Student: How can an antibody grip a site that mixes opposite charges with exposed hydrophobic side chains? That is the problem on actin-related protein 2/3 complex subunit 3.

The target: MPAYHSEIEEFQRQVGNMAILPLRTKVRGPAPSVNADNDIIDESLYYFKANVFFRTYEVKSEVDRVLIYITLYITECLKKLARCTSKEQGQQELYAMAIAKFDIPGDAGFPLNSVYSKPDNADLMREYLLQLRQETGYRVLEKVFDTTDDKPNKWWICFARKRFMEKSLSGPGQ

The starting antibody Fv: VH: EVQLVESGGGLVQPGGSLRLSCAASEFTLSDYEMSWVRQAPGKGLEWVSVIYFDGDADYADSVKGRFTISRDSSKNTLYLQMNSLRAEDTAVYYCARLLLQLRFDYWGQGTLVTVSS VL: DIQMTQPPSPLFASVGDRVTITCRASQSIIVALAWYQQKPGKAPKLLIYKANTLQSGVPSRFSGSGSETEFTLTISSLQPDDFATYYCQQAYSVPYTFGQGTKVEIK

Structure prediction before any mutation:
Amino acid sequence: MPAYHSEIEEFQRQVGNMAILPLRTKVRGPAPSVNADNDIIDESLYYFKANVFFRTYEVKSEVDRVLIYITLYITECLKKLARCTSKEQGQQELYAMAIAKFDIPGDAGFPLNSVYSKPDNADLMREYLLQLRQETGYRVLEKVFDTTDDKPNKWWICFARKRFMEKSLSGPGQ
Amino acid sequence: EVQLVESGGGLVQPGGSLRLSCAASEFTLSDYEMSWVRQAPGKGLEWVSVIYFDGDADYADSVKGRFTISRDSSKNTLYLQMNSLRAEDTAVYYCARLLLQLRFDYWGQGTLVTVSS
Amino acid sequence: DIQMTQPPSPLFASVGDRVTITCRASQSIIVALAWYQQKPGKAPKLLIYKANTLQSGVPSRFSGSGSETEFTLTISSLQPDDFATYYCQQAYSVPYTFGQGTKVEIK
């Protein structure tokens, strides 16, 4: 069965070879805030449980590179939340993880340098990825802690050990 | 080398207006969030305003409705329009670059605004 | 609004001393804290962000620690260039707020 790709075809700006896409978000950053029904993070979450199993994935566009990054980051969120005992702890842990030092395309530790370009403006790339990380974290938190009992939803947590494209943003052995 | 150079400070009467400018060099100002931070003589630092990537802004309560932050991408310049100035607005005004909404990594030299009869 | 509290100034020290400056937030800011150095007549200079990350070009004798509401800036061996005022600043939410400053003066 083929992997899912983004149905978003248009974008105005990019950083490196990643599209800067509008987000349904209150998080400030390079992506404009929009009041849309569906954005790239919604798509990534919708496709996640199918796409996360693929060992290979054909990059078809600058938008797909955003989908790939978000898919890898959802896995990092699930790893973190698997060790949390409450939604409040989860929110704090995901915020701290989002703003922690992370590699960007061109850094030695970035897992997909073969398909991502080093950006001309590294700061703009970090700002955009930070915006994506924060908003994705908020949405994954709501998926995982979707009831009032502070127990994580096992139908999300069970994917925490999957490795989309055999890669991880947390690097080897993490 | 990143540089931020403020100008437009001076002596102004209470109720007057002043526009501060901050010229940026070695980076594209519209790729960053930018702030004004002020320091009254002998006092600590007080954040005044921020302009975001999309041109939206936030203000300290003490200046809301009187001050307007803006930028001109073609001139690579940040502005602070200050209206209805009060004596308590007397300060050195710094232009600062906000990175990742976590730190002010570069600051200008500051420009002094004095509001006095 | 999040209030940032620093100890009363001045803090007296000698060259070679280990200097610790504290900062307390009125509510959790997790790790969204920065430290600045300011000398008279000069703009502030960023030293530390995210509570413990050293800014590029800042000497390694400066370090930061803490989380949630309690933070410290440490100068491991005070140098003559380090006599200055130090501000903490929370970056968790607008309005961004600074501590009142802690002036390090020669003993």
């Amino acid at each position: 069965m083929p992997a899912y790709h983004s149905e978003i075809e248009e974008f105005q700006r990019q950083v490196g070879n990643m599209a800067i896409l509008p987000l349904r978000t209150k998080v400030r950053g390079p992506a404009p805030s929009v009041n849309a029904d569906n954005d790239i993070i919604d798509e990534s979450l919708y496709y996640f449980k199918a796409n996360v199993f693929f060992r290979t994935y054909e990059v078809k566009s600058e938008v797909d590179r955003v989908l790939i990054y978000i898919t890898l980051y959802i896995t990092e969120c699930l790893k973190k939340l698997a060790r949390c005992t409450s939604k409040e702890q989860g929110q704090q842990e995901l915020y701290a993880m989002a703003i922690a030092k992370f590699d960007i395309p061109g850094d030695a530790g970035f897992p997909l340098n073969s398909v991502y370009s080093k950006p001309d403006n590294a700061d703009l790339m970090r700002e955009y990825l930070l915006q994506l990380r924060q908003e994705t974290g908020y949405r994954v938190l709501e998926k995982v802690f979707d009831t009032t009992d502070d127990k994580p939803n096992k139908w999300w947590i069970c994917f925490a050990r999957k490795r989309f494209m055999e890669k991880s943003l947390s690097g080897p052995g993490q | 080398e990143v540089q931020l150079v403020e100008s437009g400070g001076g002596l102004v009467q209470p109720g007057g207006s002043l526009r501060l400018s901050c010229a940026a060099s070695e980076f594209t100002l519209s790729d960053y969030e930018m702030s004004w931070v002020r320091q009254a003589p002998g006092k600590g630092l007080e954040w005044v305003s921020v302009i975001y990537f999309d041109g939206d802004a936030d203000y300290a309560d003490s200046v809301k409705g009187r001050f307007t932050i803006s930028r001109d991408s073609s001139k690579n310049t940040l502005y602070l329009q200050m209206n209805s100035l009060r004596a308590e607005d007397t300060a050195v005004y710094y232009c600062a670059r906000l990175l990742l909404q976590l730190r002010f990594d570069y600051w200008g030299q500051g420009t002094l605004v004095t509001v006095s009869s | 609004d999040i209030q940032m509290t620093q100890p009363p100034s001045p803090l007296f020290a000698s060259v070679g001393d280990r200097v610790t400056i504290t900062c307390r937030a009125s509510q959790s800011i997790i790790v969204a804290l920065a430290w600045y150095q300011q000398k008279p007549g000069k703009a502030p200079k960023l030293l530390i962000y995210k509570a413990n990350t050293l800014q590029s070009g800042v000497p390694s004798r400066f370090s930061g620690s803490g989380s949630e509401t309690e933070f410290t800036l440490t100068i491991s061996s005070l140098q003559p260039d380090d006599f200055a005022t130090y501000y903490c600043q929370q970056a968790y939410s607008v309005p961004y707020t600074f501590g009142q400053g802690t002036k390090v003066e020669i003993k």

Tutor: It has to complement both kinds of surface. All structures and outcomes here are inferred from computed predictions, not measured. Numbering runs sequentially along each chain, not by an antibody scheme.

Student: Take light-chain Val31→Met + Tyr92→Phe, whose original residues rest on target Ile99 and Tyr95, respectively. Is predicted binding improved or reduced?

Tutor: Reduced. Phe92 still meets target Tyr95, but Met31 only grazes target Ile99. Either looser packing or the missing hydroxyl could be responsible.

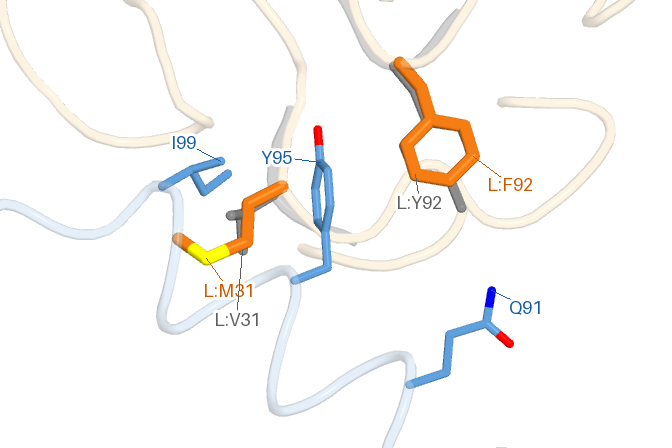
Light-chain Val31→Met + Tyr92→Phe by target Tyr95 and Ile99, with old side chains gray, new ones orange and target residues blue. Only one of the repeated predictions is pictured each time, with dashes for its possible hydrogen bonds; the description keeps to bonds found in a majority of the models.

Student: Heavy-chain Gln101 lies against target Arg28 and hydrogen-bonds to its backbone. Is complex formation favoured by heavy-chain Gln101→Tyr + light-chain Tyr92→Trp?

Tutor: Strongly disfavoured, in the prediction. No reliable arrangement emerges, so crowding by the larger rings is only a guess.

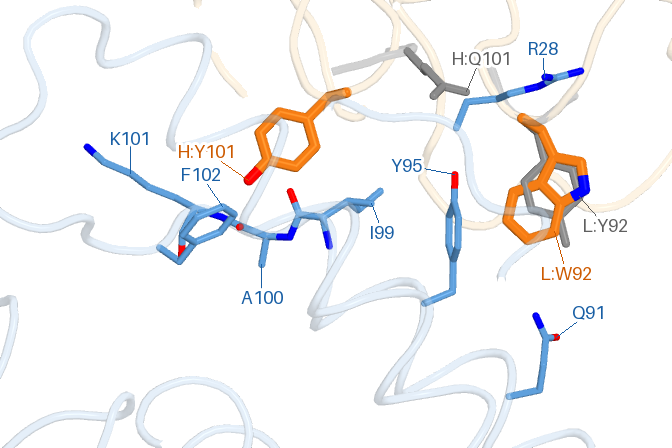
Heavy-chain Gln101→Tyr + light-chain Tyr92→Trp, laid onto the earlier pose near target Arg28 and Tyr95.

Student: Heavy-chain Leu99 touches target Asp123. Heavy-chain Leu100 nestles against target Arg126, Glu127 and Leu130, its backbone hydrogen-bonding to that glutamate. Does Leu99→Asn + Leu100→Trp make a better binder?

Tutor: No, a far worse one is predicted, with uncertain placement. Added polarity, added bulk or both may spoil the fit.

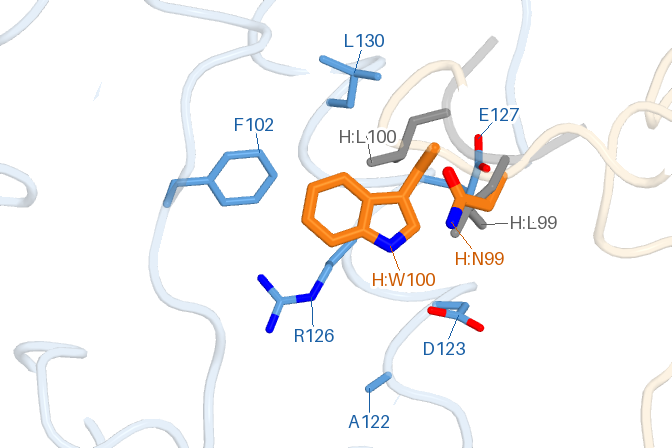
Heavy-chain Leu99→Asn + Leu100→Trp, laid onto the earlier pose near target Asp123, Arg126, Glu127 and Leu130.

Student: Heavy-chain Tyr52 leans on target Arg28, and heavy-chain Leu102 on target Ile99. Which should bind more tightly, the Tyr52→Phe + Leu102→Ile candidate or the working design?

Tutor: The working design, by a wide computed margin. The candidate has no dependable pose to show which conservative-looking replacement matters.

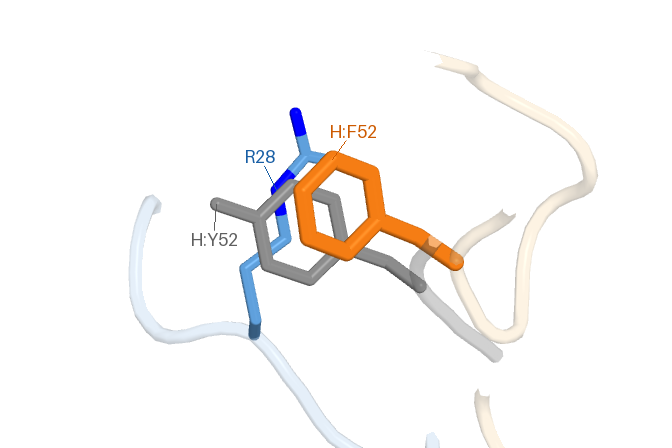
Heavy-chain Tyr52→Phe beside target Arg28.

Student: Is light-chain Tyr92→Ser alone, opposite target Tyr95, an improvement or a regression?

Tutor: A large predicted regression, leaving the docking unresolved. Serine retains a hydroxyl, so the ring's packing is probably what is missed.

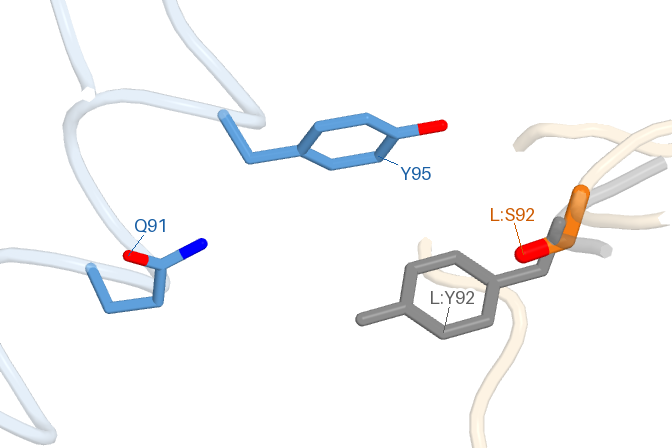
Light-chain Tyr92→Ser beside target Gln91 and Tyr95.

Student: Heavy-chain Phe53 covers target Gly29, Pro30 and Glu127. Does Phe53→Val favour the complex?

Tutor: The modelled complex is heavily disfavoured and its geometry uncertain. Valine probably cannot replace a broad ring lying against glycine and proline.

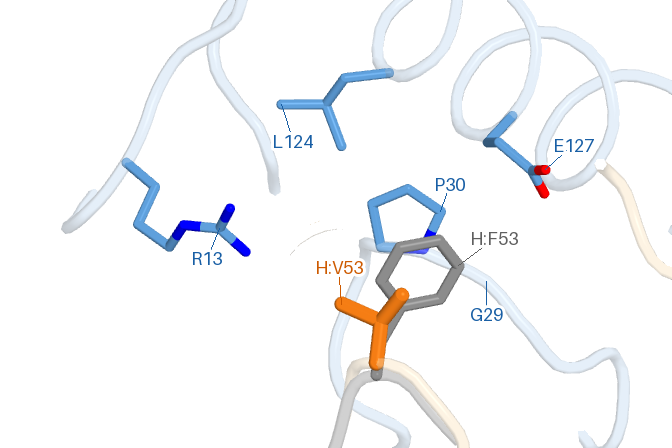
Heavy-chain Phe53→Val, laid onto the earlier pose near target Gly29, Pro30 and Glu127.

Student: Light-chain Lys50 touches target Ile99 and hydrogen-bonds to its backbone. Does heavy-chain Tyr52→Gln + light-chain Lys50→Trp make a better binder?

Tutor: No, predicted binding is about the same, so the starting design stays. Gln52 still meets target Arg28, while Trp50 keeps lysine's contacts and adds target Ala100 and Lys101. Target Arg28 trades a salt bridge with heavy-chain Asp56 for one with heavy-chain Glu33, and gains a hydrogen bond to light-chain Tyr96. Heavy-chain Leu102 leaves target Ile99. Gains and losses may cancel.

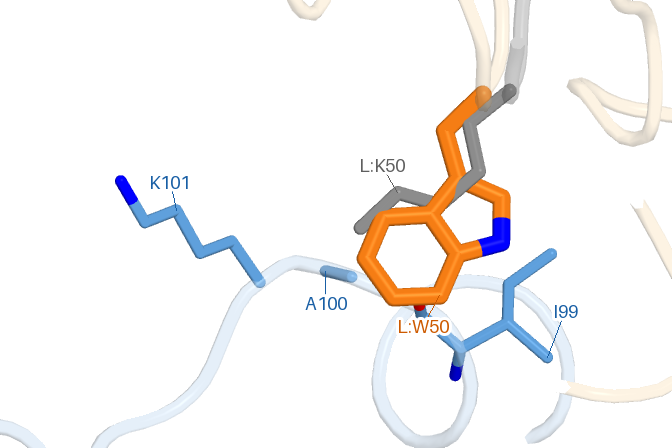
Light-chain Lys50→Trp beside target Ile99, Ala100 and Lys101.

Student: Heavy-chain Tyr32 presses against target Asp123 and hydrogen-bonds to it. Which binds more tightly, heavy-chain Tyr32→Leu + light-chain Tyr92→Leu or the working design?

Tutor: The working design is predicted to, by far. The candidate cannot be placed reliably; perhaps leucine is a poor substitute for one or both tyrosines.

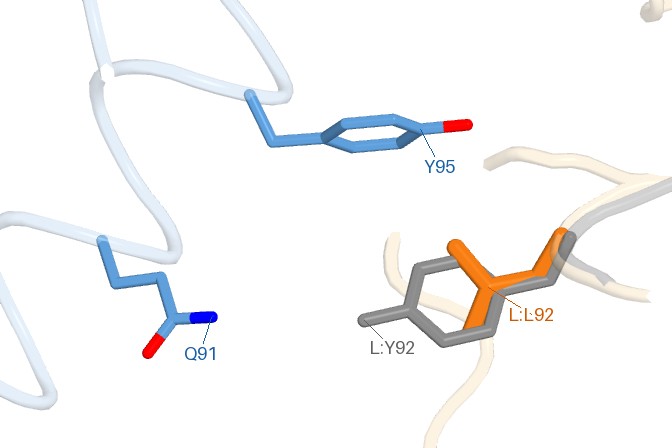
Light-chain Tyr92→Leu beside target Gln91 and Tyr95.

Student: Heavy-chain Asp31 forms a salt bridge with target Arg13 and a hydrogen bond with target Asn121. Is heavy-chain Asp31→Leu + Leu102→Val an improvement or a regression?

Tutor: A large computed regression, without a trustworthy pose. Leucine cannot make those polar bonds, and valine may fall short of target Ile99, but neither effect is isolated.

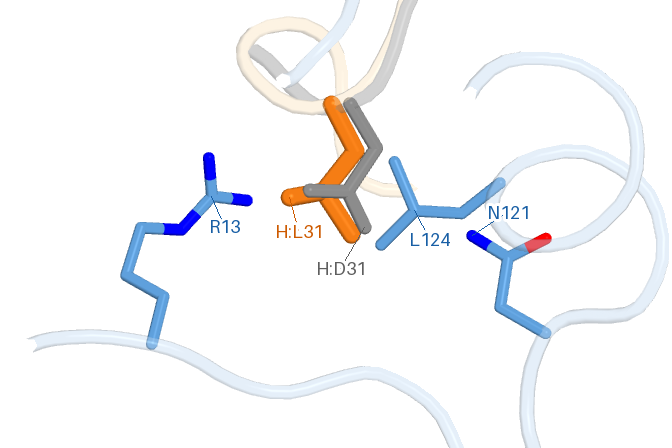
Heavy-chain Asp31→Leu, laid onto the earlier pose near target Arg13 and Asn121.

Student: Is complex formation favoured by heavy-chain Leu100→Val alone, at the contact with target Arg126, Glu127 and Leu130?

Tutor: Strongly disfavoured, with no settled pose predicted. The shorter side chain, branching nearer the backbone, probably cannot span that helical patch.

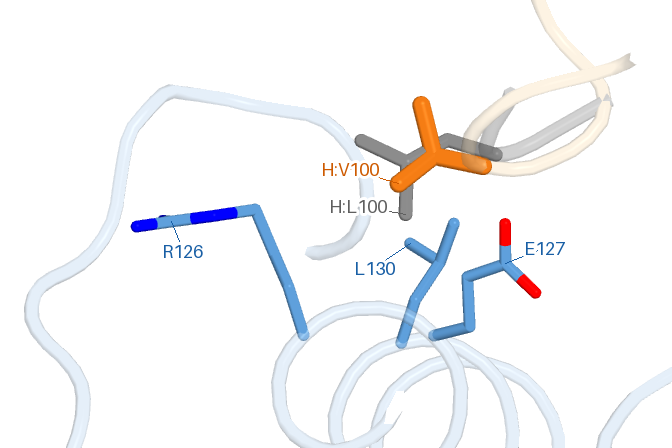
Heavy-chain Leu100→Val beside target Arg126, Glu127 and Leu130.

Student: Heavy-chain Asp54 brushes target Arg28, and heavy-chain Arg97 forms a salt bridge with target Asp123. Does Asp54→Asn + Arg97→Gly make a better binder?

Tutor: No, a much worse one is expected, and its placement is unclear. Glycine removes the bridging charge and may loosen the loop, though the asparagine could contribute.

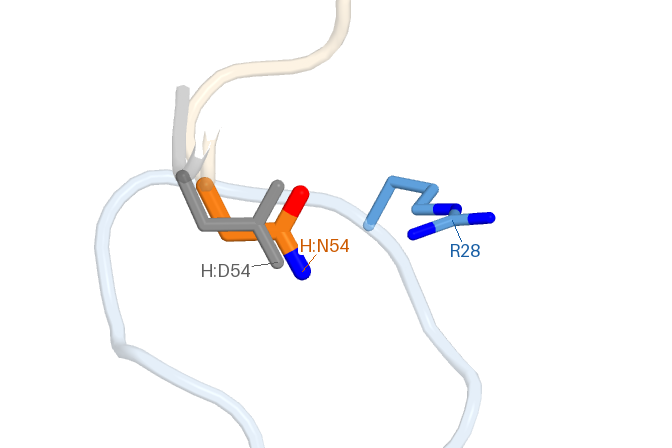
Heavy-chain Asp54→Asn, laid onto the earlier pose near target Arg28.

Student: Heavy-chain Glu33 sits near target Glu127, and light-chain Ala91 skims target Tyr95. Which binds more tightly, Glu33→Gln + Ala91→Leu or the working design?

Tutor: The candidate, by prediction, so it becomes the working design. Gln33 lightly touches target Arg28, Gly29 and Glu127, while Leu91 has no persistent target contact. Relief of repulsion between the glutamates is plausible, but the leucine may also help.

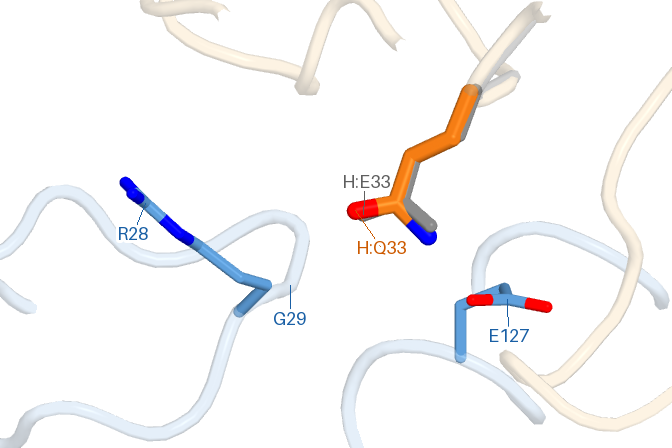
Heavy-chain Glu33→Gln beside target Arg28, Gly29 and Glu127.

Student: Is heavy-chain Leu99→Ala, at the contact with target Asp123, an improvement on that design or a regression?

Tutor: A predicted regression. Alanine loses that contact and only grazes target Glu127, suggesting that this position needs reach.

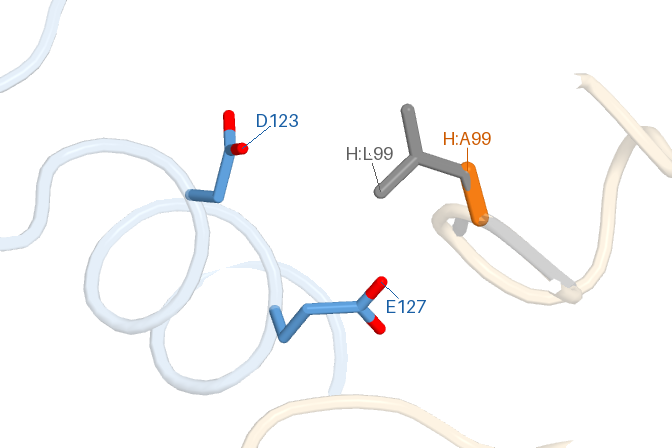
Heavy-chain Leu99→Ala beside target Asp123 and Glu127.

Student: Does heavy-chain Tyr52→Phe by itself, against target Arg28, favour or disfavour the complex?

Tutor: It greatly disfavours the modelled complex, leaving no convincing pose. Glutamine was tolerated here, albeit with another replacement, so a polar group may matter more than the ring.

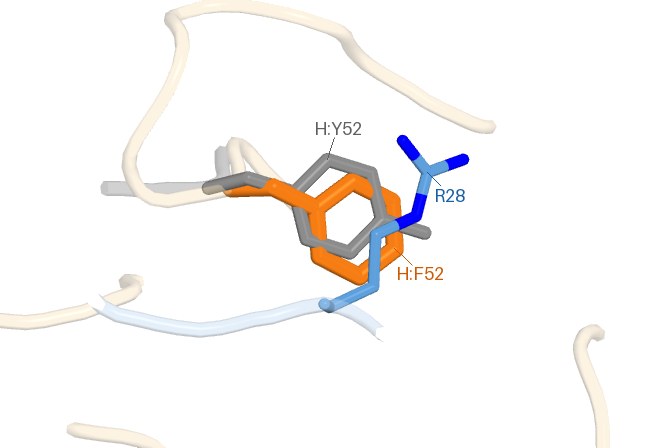
Heavy-chain Tyr52→Phe beside target Arg28.

Student: Heavy-chain Leu99 rests on target Asp123, while light-chain Tyr96 has no lasting target contact. Does Leu99→Met + Tyr96→Trp make a better binder?

Tutor: Yes, in the prediction, and both are carried forward. Met99 keeps the contact, Trp96 gains no steady one, and heavy-chain Gln101 loses its hydrogen bond to target Arg28. These contacts do not explain the gain or assign it to either replacement.

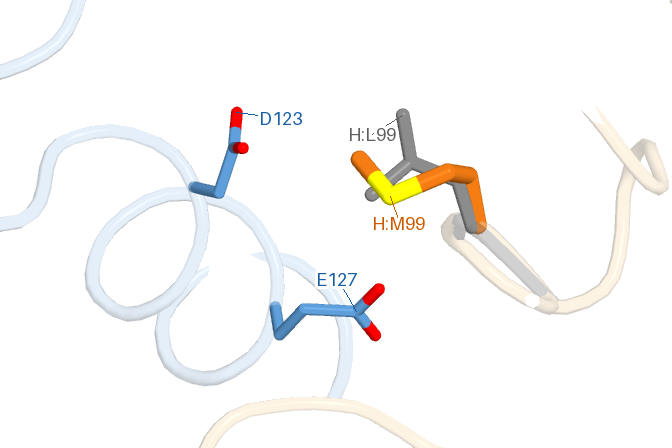
Heavy-chain Leu99→Met beside target Asp123 and Glu127.

Student: Heavy-chain Arg103 makes no consistent target contact. Which binds more tightly, Arg103→Phe or the working design?

Tutor: The candidate is predicted to, and it is kept. Phe103 also stays off the target, but heavy-chain Gln101 now lies against target Arg28 with its hydrogen bond restored, and light-chain Val31 meets target Ile99. Phenylalanine may help position the loops indirectly.

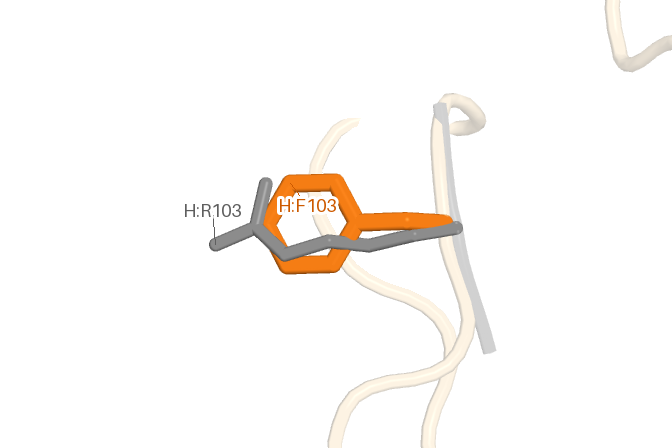
Heavy-chain Arg103→Phe, with no target residue close enough to draw.

Student: Heavy-chain Tyr32 and Gln101 hydrogen-bond to target Asp123 and the target Arg28 backbone, respectively. Is Tyr32→Gly + Gln101→Glu an improvement or a regression?

Tutor: A computed regression. Gly32 loses hold of the target, and Glu101 only brushes target Arg28, whose salt bridge with heavy-chain Asp58 gives way to one with heavy-chain Asp54. Heavy-chain Asp31 gains a bridge to target Arg13 and contact with target Leu124, while light-chain Ala32 leaves target Tyr95. Neither new side chain can donate the original hydrogen bond, which may outweigh the gains.

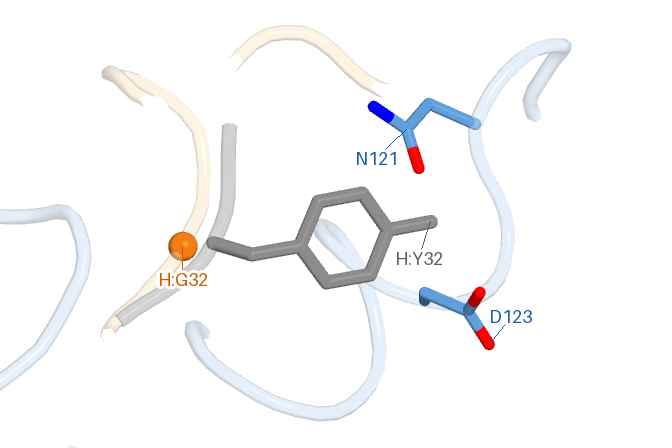
Heavy-chain Tyr32→Gly beside target Asn121 and Asp123.

Student: Which design is best overall?

Tutor: The one carrying heavy-chain Glu33→Gln + Leu99→Met + Arg103→Phe and light-chain Ala91→Leu + Tyr96→Trp. Its predicted binding is far better than the start's, and its interface is confidently modelled.

Its sequence: VH: EVQLVESGGGLVQPGGSLRLSCAASEFTLSDYQMSWVRQAPGKGLEWVSVIYFDGDADYADSVKGRFTISRDSSKNTLYLQMNSLRAEDTAVYYCARLMLQLFFDYWGQGTLVTVSS VL: DIQMTQPPSPLFASVGDRVTITCRASQSIIVALAWYQQKPGKAPKLLIYKANTLQSGVPSRFSGSGSETEFTLTISSLQPDDFATYYCQQLYSVPWTFGQGTKVEIK

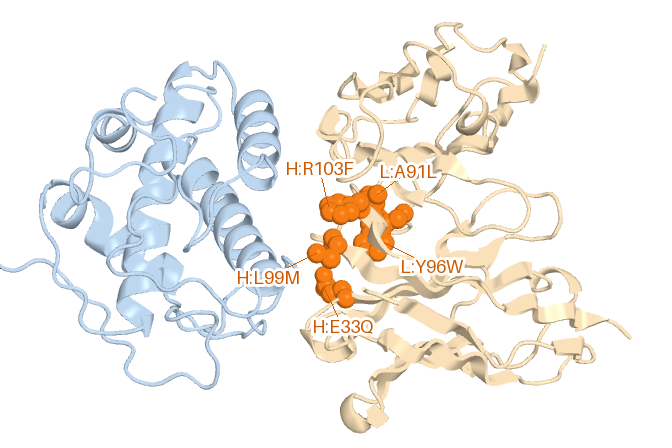
The whole final complex, with the target pale blue, the binder pale orange and side chains that differ from the start as orange spheres.

Student: So what does this target want from a binder?

Tutor: Around target Arg28, the predictions favour heavy-chain Asp56 and Asp58 for salt bridges, Gln101 as a hydrogen-bond donor, and a polar-tipped residue such as Tyr52. Heavy-chain Phe53 supplies a ring for the adjoining target loop.

Along the target helix from Asp123 to Leu130, they favour heavy-chain Tyr32 for hydrogen bonding, a long nonpolar side chain at 99 and leucine at 100. Target Tyr95 is covered by light-chain Ile30, Ala32 and aromatic Tyr92, and target Ile99 by heavy-chain Leu102 with light-chain Val31 and Lys50. Beyond those contacts, they favour heavy-chain Phe103 and possibly a neutral residue at heavy-chain 33.

They argue against shrinking the packing residues or removing the hydroxyl from heavy-chain Tyr52. Here, even a conservative replacement at an established contact can cost much of the predicted binding.